The target was a MarR family transcriptional regulator from Atopobiaceae.

Target sequence: MPRTARKAGDGPRRLTKTEIAILAYVGEHEGEGCSKSAIAESLGRNVKTIDRLVSALRADGLLVVEPRWAENGGQLASCYRLARAK

Starting minibinder: QSAEEWFLFILRSGQEEDPAFARVLGLTDDDLSDPKKALDAIRKKIGPSDLKKMPAVFAALKISGFEEEFYRELQ

Predicted starting complex, target first:
Amino acid sequence: MPRTARKAGDGPRRLTKTEIAILAYVGEHEGEGCSKSAIAESLGRNVKTIDRLVSALRADGLLVVEPRWAENGGQLASCYRLARAK
Amino acid sequence: QSAEEWFLFILRSGQEEDPAFARVLGLTDDDLSDPKKALDAIRKKIGPSDLKKMPAVFAALKISGFEEEFYRELQ
């Protein structure tokens, strides 16, 4: 049985410890190519979990995806950086 | 959302979701109602060398853009 007191209704969104750790990792490694695989390996988490949490953080506006391209024009795995408040 | 709203949102998440954060900082609702109060409370408890141990503070400072203000007052 999960702990869900805030989830039974529509309580305000809070970041989990893992989401906070994702943000901290990405902020610490900006410019180094923060892919989902790199994040998952660093945090010792399943890539599928990281994918779901990154999607949530993108929806919140806290992460930005940066597509990457090979010299031949093929798309590489995307990287992520922290959003900046305007 | 404004820089202030992101700053406080991330700090409140840390206070509510991270027991180590809560134990070290113990930010009150009053602290979390105002970015200057939150920043002052944080500076009283931790310094720059502690940021690696406080991921919510690190992330909040980076996203809000308040990290230079945090460091500048420690000179």

Every structure and binding outcome here was predicted by computer, and none was measured.

## Step 1: Positions 13, 17 and 18

After S13K, E17Q and D18E, the binder was predicted to bind far more loosely. In its first helix, S13 had hydrogen-bonded to the backbone of target L15, and E17 had rested against target R14. In the following loop, D18 had touched target K17. The variant could not be placed reliably, so it offered no new contacts to inspect. Adding a positive charge and removing a negative one beside this basic stretch may have hurt, but we kept the starting design as the parent sequence without knowing which swap mattered.

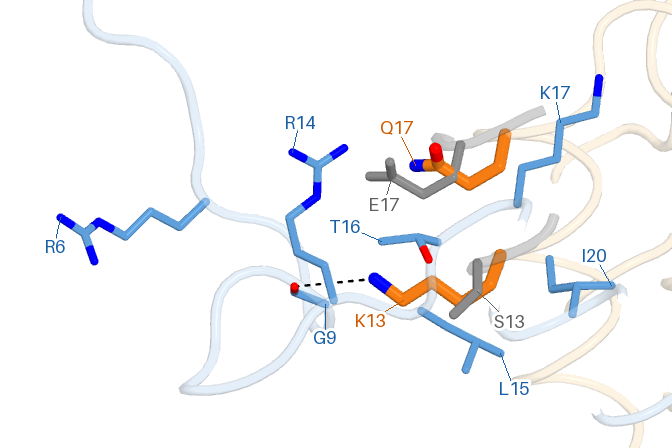
Binder swaps E17Q and S13K near target R14, L15, T16 and K17, with old side chains gray, new ones orange and target residues blue. Throughout, dashed lines are the polar contacts of just the one model drawn; the discussion ignores those that don't recur across predictions.

## Step 2: Positions 6, 13, 17 and 63

My guess from the prediction was that W6M, S13H, E17W and I63A greatly weakened binding. Binder W6 had covered target D60, L62 and A85, while I63, in the sixth helix, had sat against target L23, L62 and L82. No dependable pose emerged. The swaps shrank both hydrophobic side chains and put rings where small or acidic residues had been, so several explanations were possible.

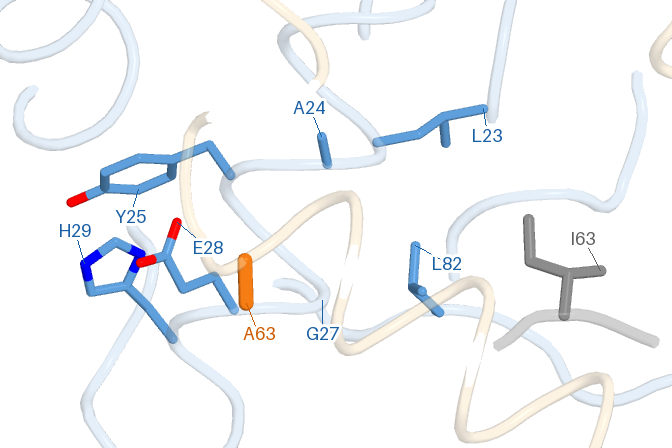
Binder swap I63A near target L23 and L82, overlaid on the parent's pose.

## Step 3: Positions 3, 58 and 63

Computed scoring of A3R, F58Y and I63L placed the variant about level with the parent sequence. Binder residue 3 still only grazed target A85. Y58 kept the phenylalanine's contacts with target A24, G27 and E28, and added a hydrogen bond to the E28 backbone. L63 reproduced the isoleucine's contacts, including a backbone hydrogen bond with target A85. These conservative interface changes seemed tolerated, but the extra bond brought no evident gain, and the parent stayed.

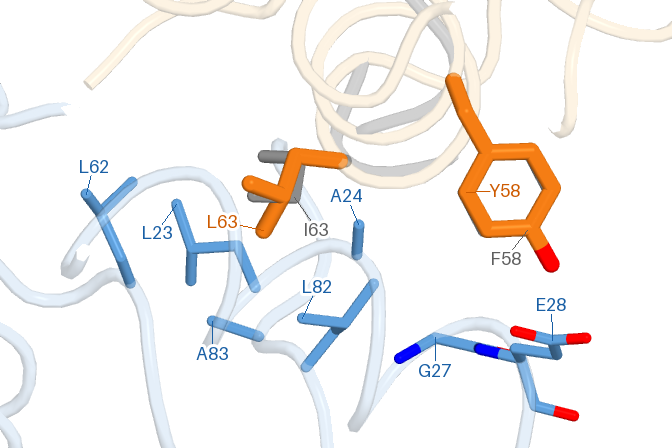
Binder swaps I63L and F58Y among target L23, A24, G27, E28, L62 and L82.

## Step 4: Positions 3, 12, 13 and 62

With A3S, R12Q, S13N and K62A, predicted binding suffered badly. On paper this looked reasonable, since binder R12 and K62 had sat near like charges, target R14 and R84, and N13 kept the bond to the target L15 backbone. But Q12 made no lasting contact, A62 only brushed target L82, and S3 remained peripheral. Binder F9, E17 and P55 also lost hold of target L15, R14 and I20, respectively. Perhaps that lost packing outweighed both the relief from repulsion and new contacts around target P12.

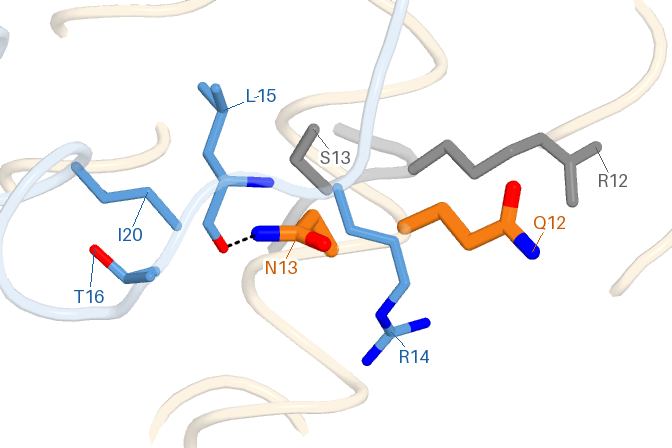
Binder swaps S13N and R12Q beside target R14, L15, T16 and I20.

## Step 5: Positions 16, 18 and 55

The predicted effect of E16I, D18P and P55V was much weaker binding. Binder E16 had formed a salt bridge with target R14, D18 had touched target K17, and P55 had leaned on target I20. The model found no convincing arrangement for the variant. Isoleucine could not supply that salt bridge, and moving prolines around may also have disturbed the binder's backbone.

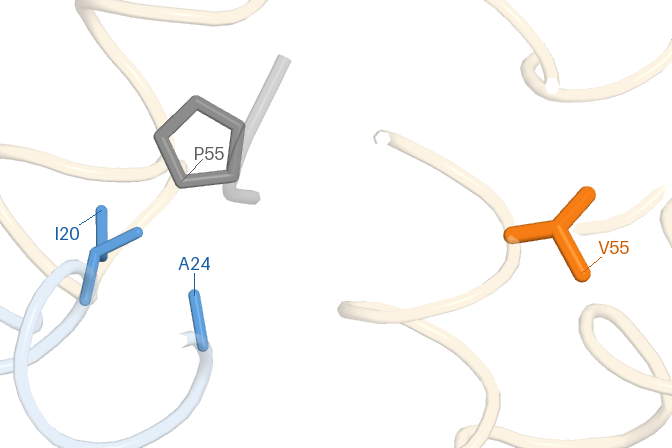
Binder swap P55V near target I20 and A24, overlaid on the parent's pose.

## Step 6: Positions 2, 56, 59 and 63

After S2I, A56Q, A59Y and I63V, the binder was expected to hold far less tightly. Binder S2 had hardly reached the target, but A56 and A59 had lain against I20 and L23 on a target helix, with I63 close by. Again the pose was unresolved. Alanines let helices approach closely, so I suspected crowding from the larger residues, although no swap was tested alone.

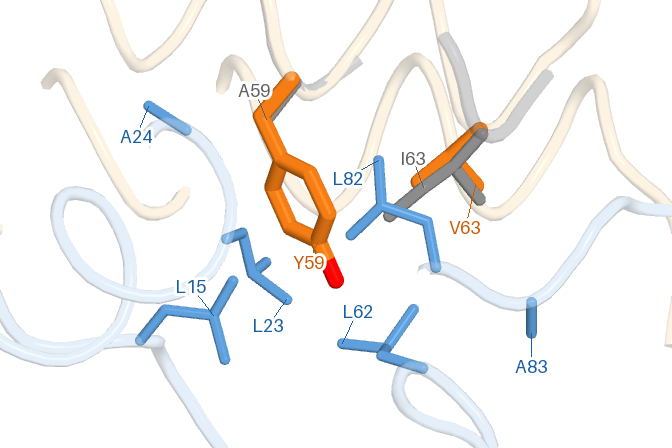
Binder swaps I63V and A59Y near target L23, A24, L62 and L82, overlaid on the parent's pose.

## Step 7: Positions 6, 9 and 58

My reading of the prediction was that W6Q, F9Q and F58M strengthened binding. Q6 gave up the tryptophan's contacts with target D60 and A85, but stayed on L62 and hydrogen-bonded to the G61 backbone. Where binder F9 had simply packed against target R13 and L15, Q9 touched P12 and L15 and bonded to the R13 backbone. M58 no longer held the target at all, while binder I10 gained contact with target L23.

Glutamine's amide suited the exposed backbone of these target loops, which may explain the gain, though the credit belonged to the group. All three swaps went into the new parent sequence.

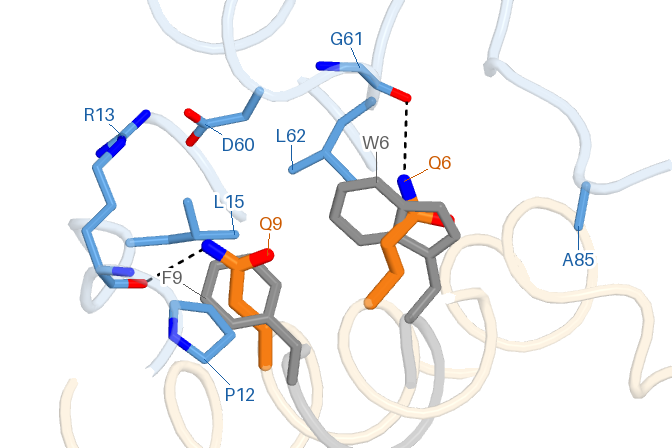
Binder swaps F9Q and W6Q among target P12, R13, L15, D60, G61 and L62.

## Step 8: Positions 9, 16, 17 and 18

Computed scoring of Q9R, E16L, E17I and D18K put the variant far below the parent sequence. Binder R9 gained a salt bridge with target D60, but lost the backbone bond to target R13 and brought a like charge near that residue. L16 and I17 gave up the salt bridges that both glutamates had made with target R14, and K18 lost touch with target K17. The new ion pair apparently could not make up for stripping the acidic patch.

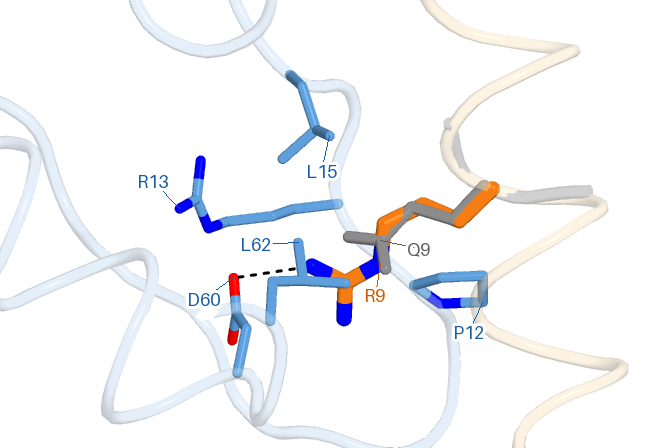
Binder swap Q9R among target P12, R13, L15, D60 and L62.

## Step 9: Positions 1, 6, 59 and 63

As for Q1M, Q6E, A59L and I63V, modelled binding suffered heavily. M1 added contact with target G11, and L59 reached target I20 and A24, but the whole binder shifted. E6 lost the glutamine's hold on target G61 and L62, V63 only skimmed target L82 and R84, and binder Q9 lost its bond to target R13. The leucine may have wedged the helices apart, or the new acid may have fitted poorly near target D60.

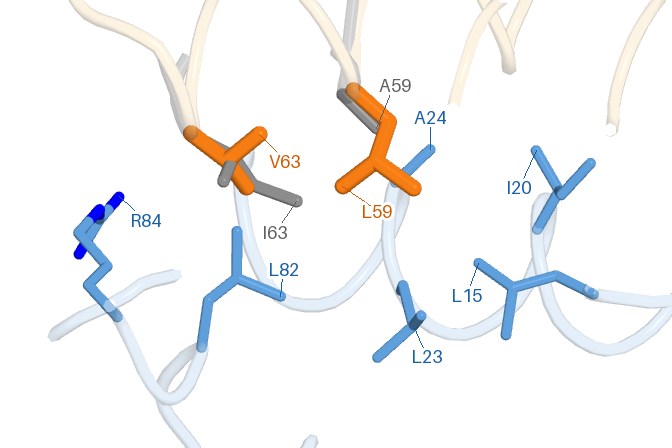
Binder swaps A59L and I63V near target I20, L23, A24 and L82, with the old binder overlaid on the new pose.

## Step 10: Positions 9, 39, 62 and 63

The expected effect of Q9W, L39M, K62S and I63V was stronger binding. W9 kept the glutamine's contacts with target P12 and L15 and a bond to the R13 backbone, while also packing against R13, D60 and L62. Its broad ring thus spanned two target loops. S62 removed a positive charge near target R84. V63 settled on target L23 and L82, giving up L62 and the backbone bond to A85. Binder residue 39 stayed clear of the target, and D18 gained a salt bridge with target K17.

Tryptophan seemed the most plausible contributor, though it was not isolated. Valine at 63 had also appeared in steps 6 and 9, so those losses probably depended on its companions. All four swaps were carried forward.

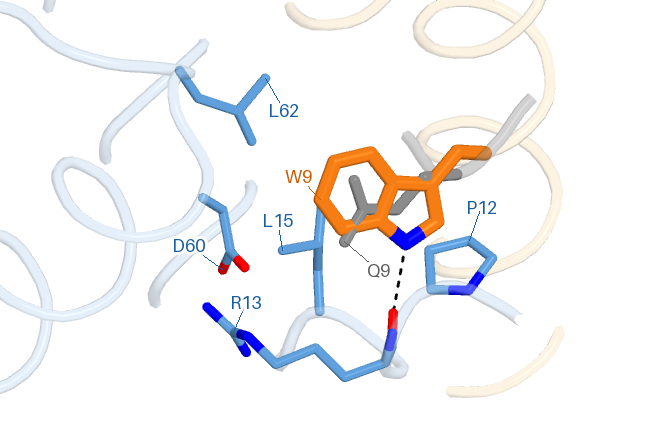
Binder swap Q9W among target P12, R13, L15, D60 and L62.

## Step 11: Positions 9, 16, 17 and 66

After W9A, E16N, E17P and F66A, the binder was expected to bind much more loosely. The swaps removed the ring spanning the target loops and both acids paired with target R14, and no reliable pose remained. Binder F66 had made no sustained target contact, so any effect there was probably through the binder's own fold.

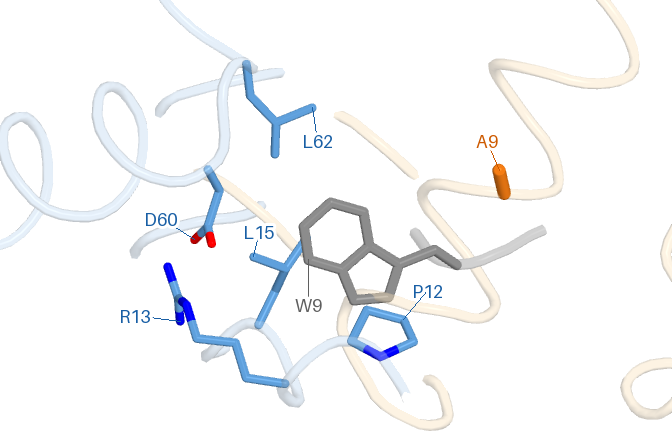
Binder swap W9A near target P12, R13, L15, D60 and L62, overlaid on the parent's pose.

## Step 12: Positions 16, 59 and 63

My guess, going by the model, was that E16K, A59I and V63A sharply weakened binding. K16 turned the salt bridge with target R14 into a meeting of like charges, and binder D18 lost its bridge to target K17. I59 added contact with target I20, but A63 fell away from target L23 and L82. Both repulsion and an underfilled hydrophobic patch could have contributed.

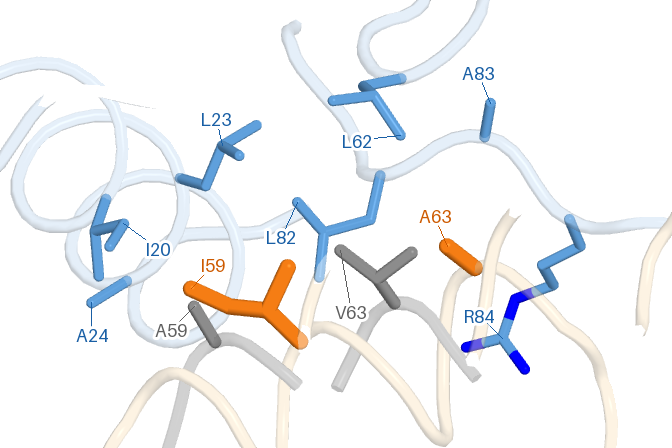
Binder swaps A59I and V63A near target I20, L23, A24, L62 and L82.

## Step 13: Positions 10, 13, 16 and 59

Computed scoring of I10M, S13L, E16K and A59L left the variant far beneath the parent sequence. Binder I10 had only brushed the target, whereas S13 had bonded to the target L15 backbone and A59 had nestled against target L23 and A24. With no trustworthy pose, I could only infer that reversing the charge facing target R14 and enlarging snug residues made a poor combination.

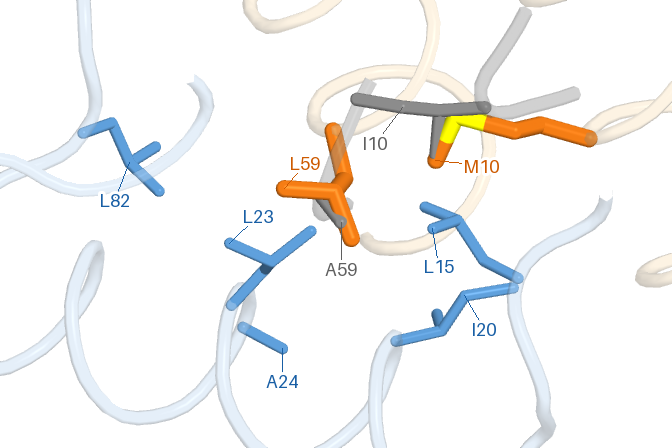
Binder swaps A59L and I10M near target L15, I20, L23 and A24.

## Step 14: Positions 1, 6 and 16

When it came to Q1A, Q6Y and E16P, predicted binding fell steeply. Binder Q1 had barely reached target P12, and Q6 had rested on target L62. The variant had no settled placement. Proline removed the acid facing target R14 and may have distorted the first helix, so this said little about tyrosine at 6.

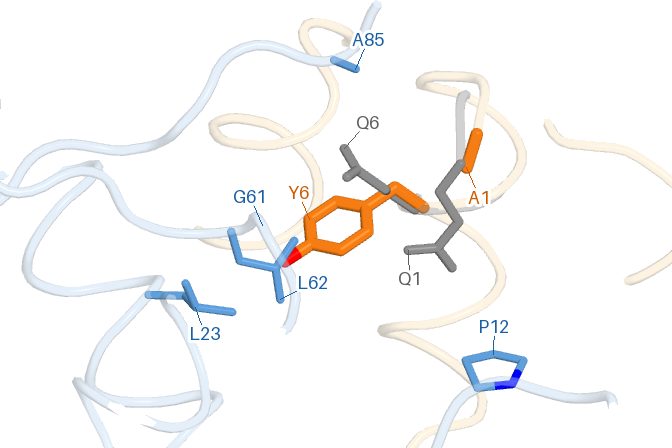
Binder swaps Q6Y and Q1A near target P12, G61, L62 and A85, overlaid on the parent's pose.

## Step 15: Positions 6, 16 and 63

The predicted effect of Q6A, E16K and V63F was far weaker binding. Alanine shortened the side chain touching target L62, lysine again put a positive charge by target R14, and phenylalanine added bulk where valine had fitted against target L23 and L82. The prediction gave no firm pose that could separate these effects.

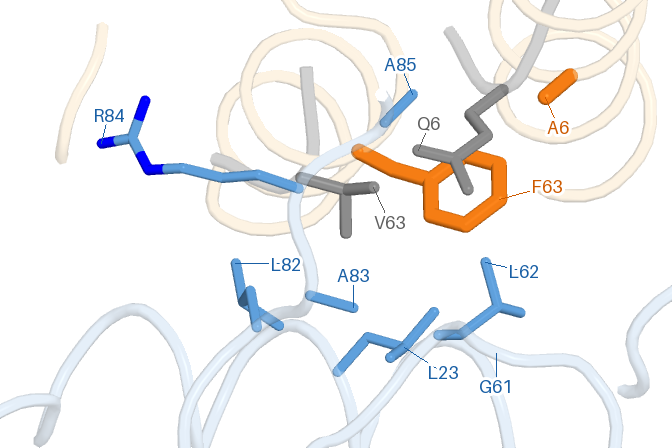
Binder swaps V63F and Q6A near target L23, G61, L62 and L82.

## Step 16: Positions 1, 13, 16 and 56

After Q1T, S13G, E16Q and A56Q, the binder was predicted to bind far more loosely. T1 drifted off the target, and G13 lost the serine's hydrogen bond and packing with target L15. Q16 still touched target R14 and made a hydrogen bond involving backbone, but the salt bridge was gone. Q56 gained packing on target I20, which apparently could not offset those losses.

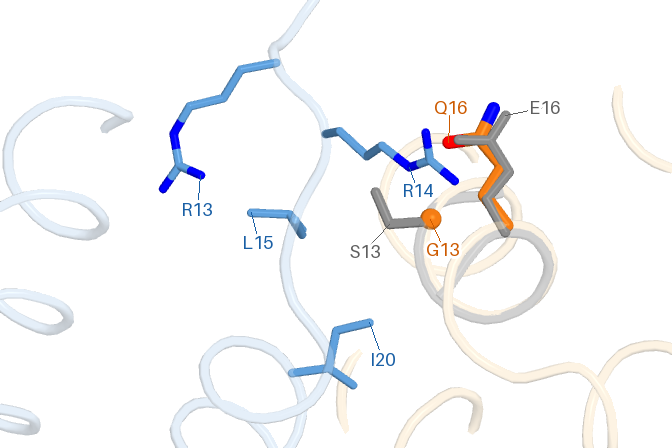
Binder swaps S13G and E16Q beside target R13, R14, L15 and I20.

## The design and the target's preferences

The best design came from step 10. It differed from the start by W6Q, F9W, L39M, F58M, K62S and I63V, and was predicted to bind far better, with a confidently modelled interface.

Final sequence: QSAEEQFLWILRSGQEEDPAFARVLGLTDDDLSDPKKAMDAIRKKIGPSDLKKMPAVMAALSVSGFEEEFYRELQ

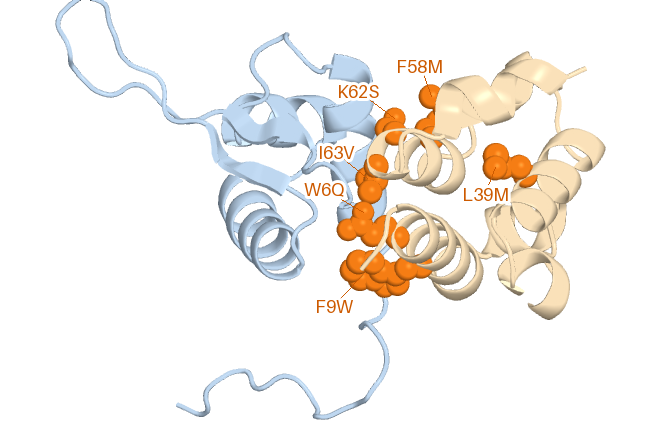
The final complex, with the target pale blue, the binder pale orange and side chains that differ from the start shown as orange spheres.

Along the binder's first helix, the predictions favored tryptophan at 9, spanning target P12, R13, L15, D60 and L62, with glutamine at 6 beside target L62. They favored a small hydrogen-bonding serine at 13 against target L15, and acids at 16, 17 and 18 to meet target R14 and K17. On the sixth helix, they favored alanine at 59 against target L23 and A24, and a medium aliphatic residue such as valine at 63 against target L23 and L82. An aromatic ring at 58 and a lysine at 62 appeared dispensable.

Since swaps always came in groups, these preferences remained inferences. Still, every variant that replaced S13, disturbed the acidic patch or enlarged A59 was predicted to bind much worse, as were those with alanine or phenylalanine at 63. Those were the changes to avoid, even when they offered an extra contact.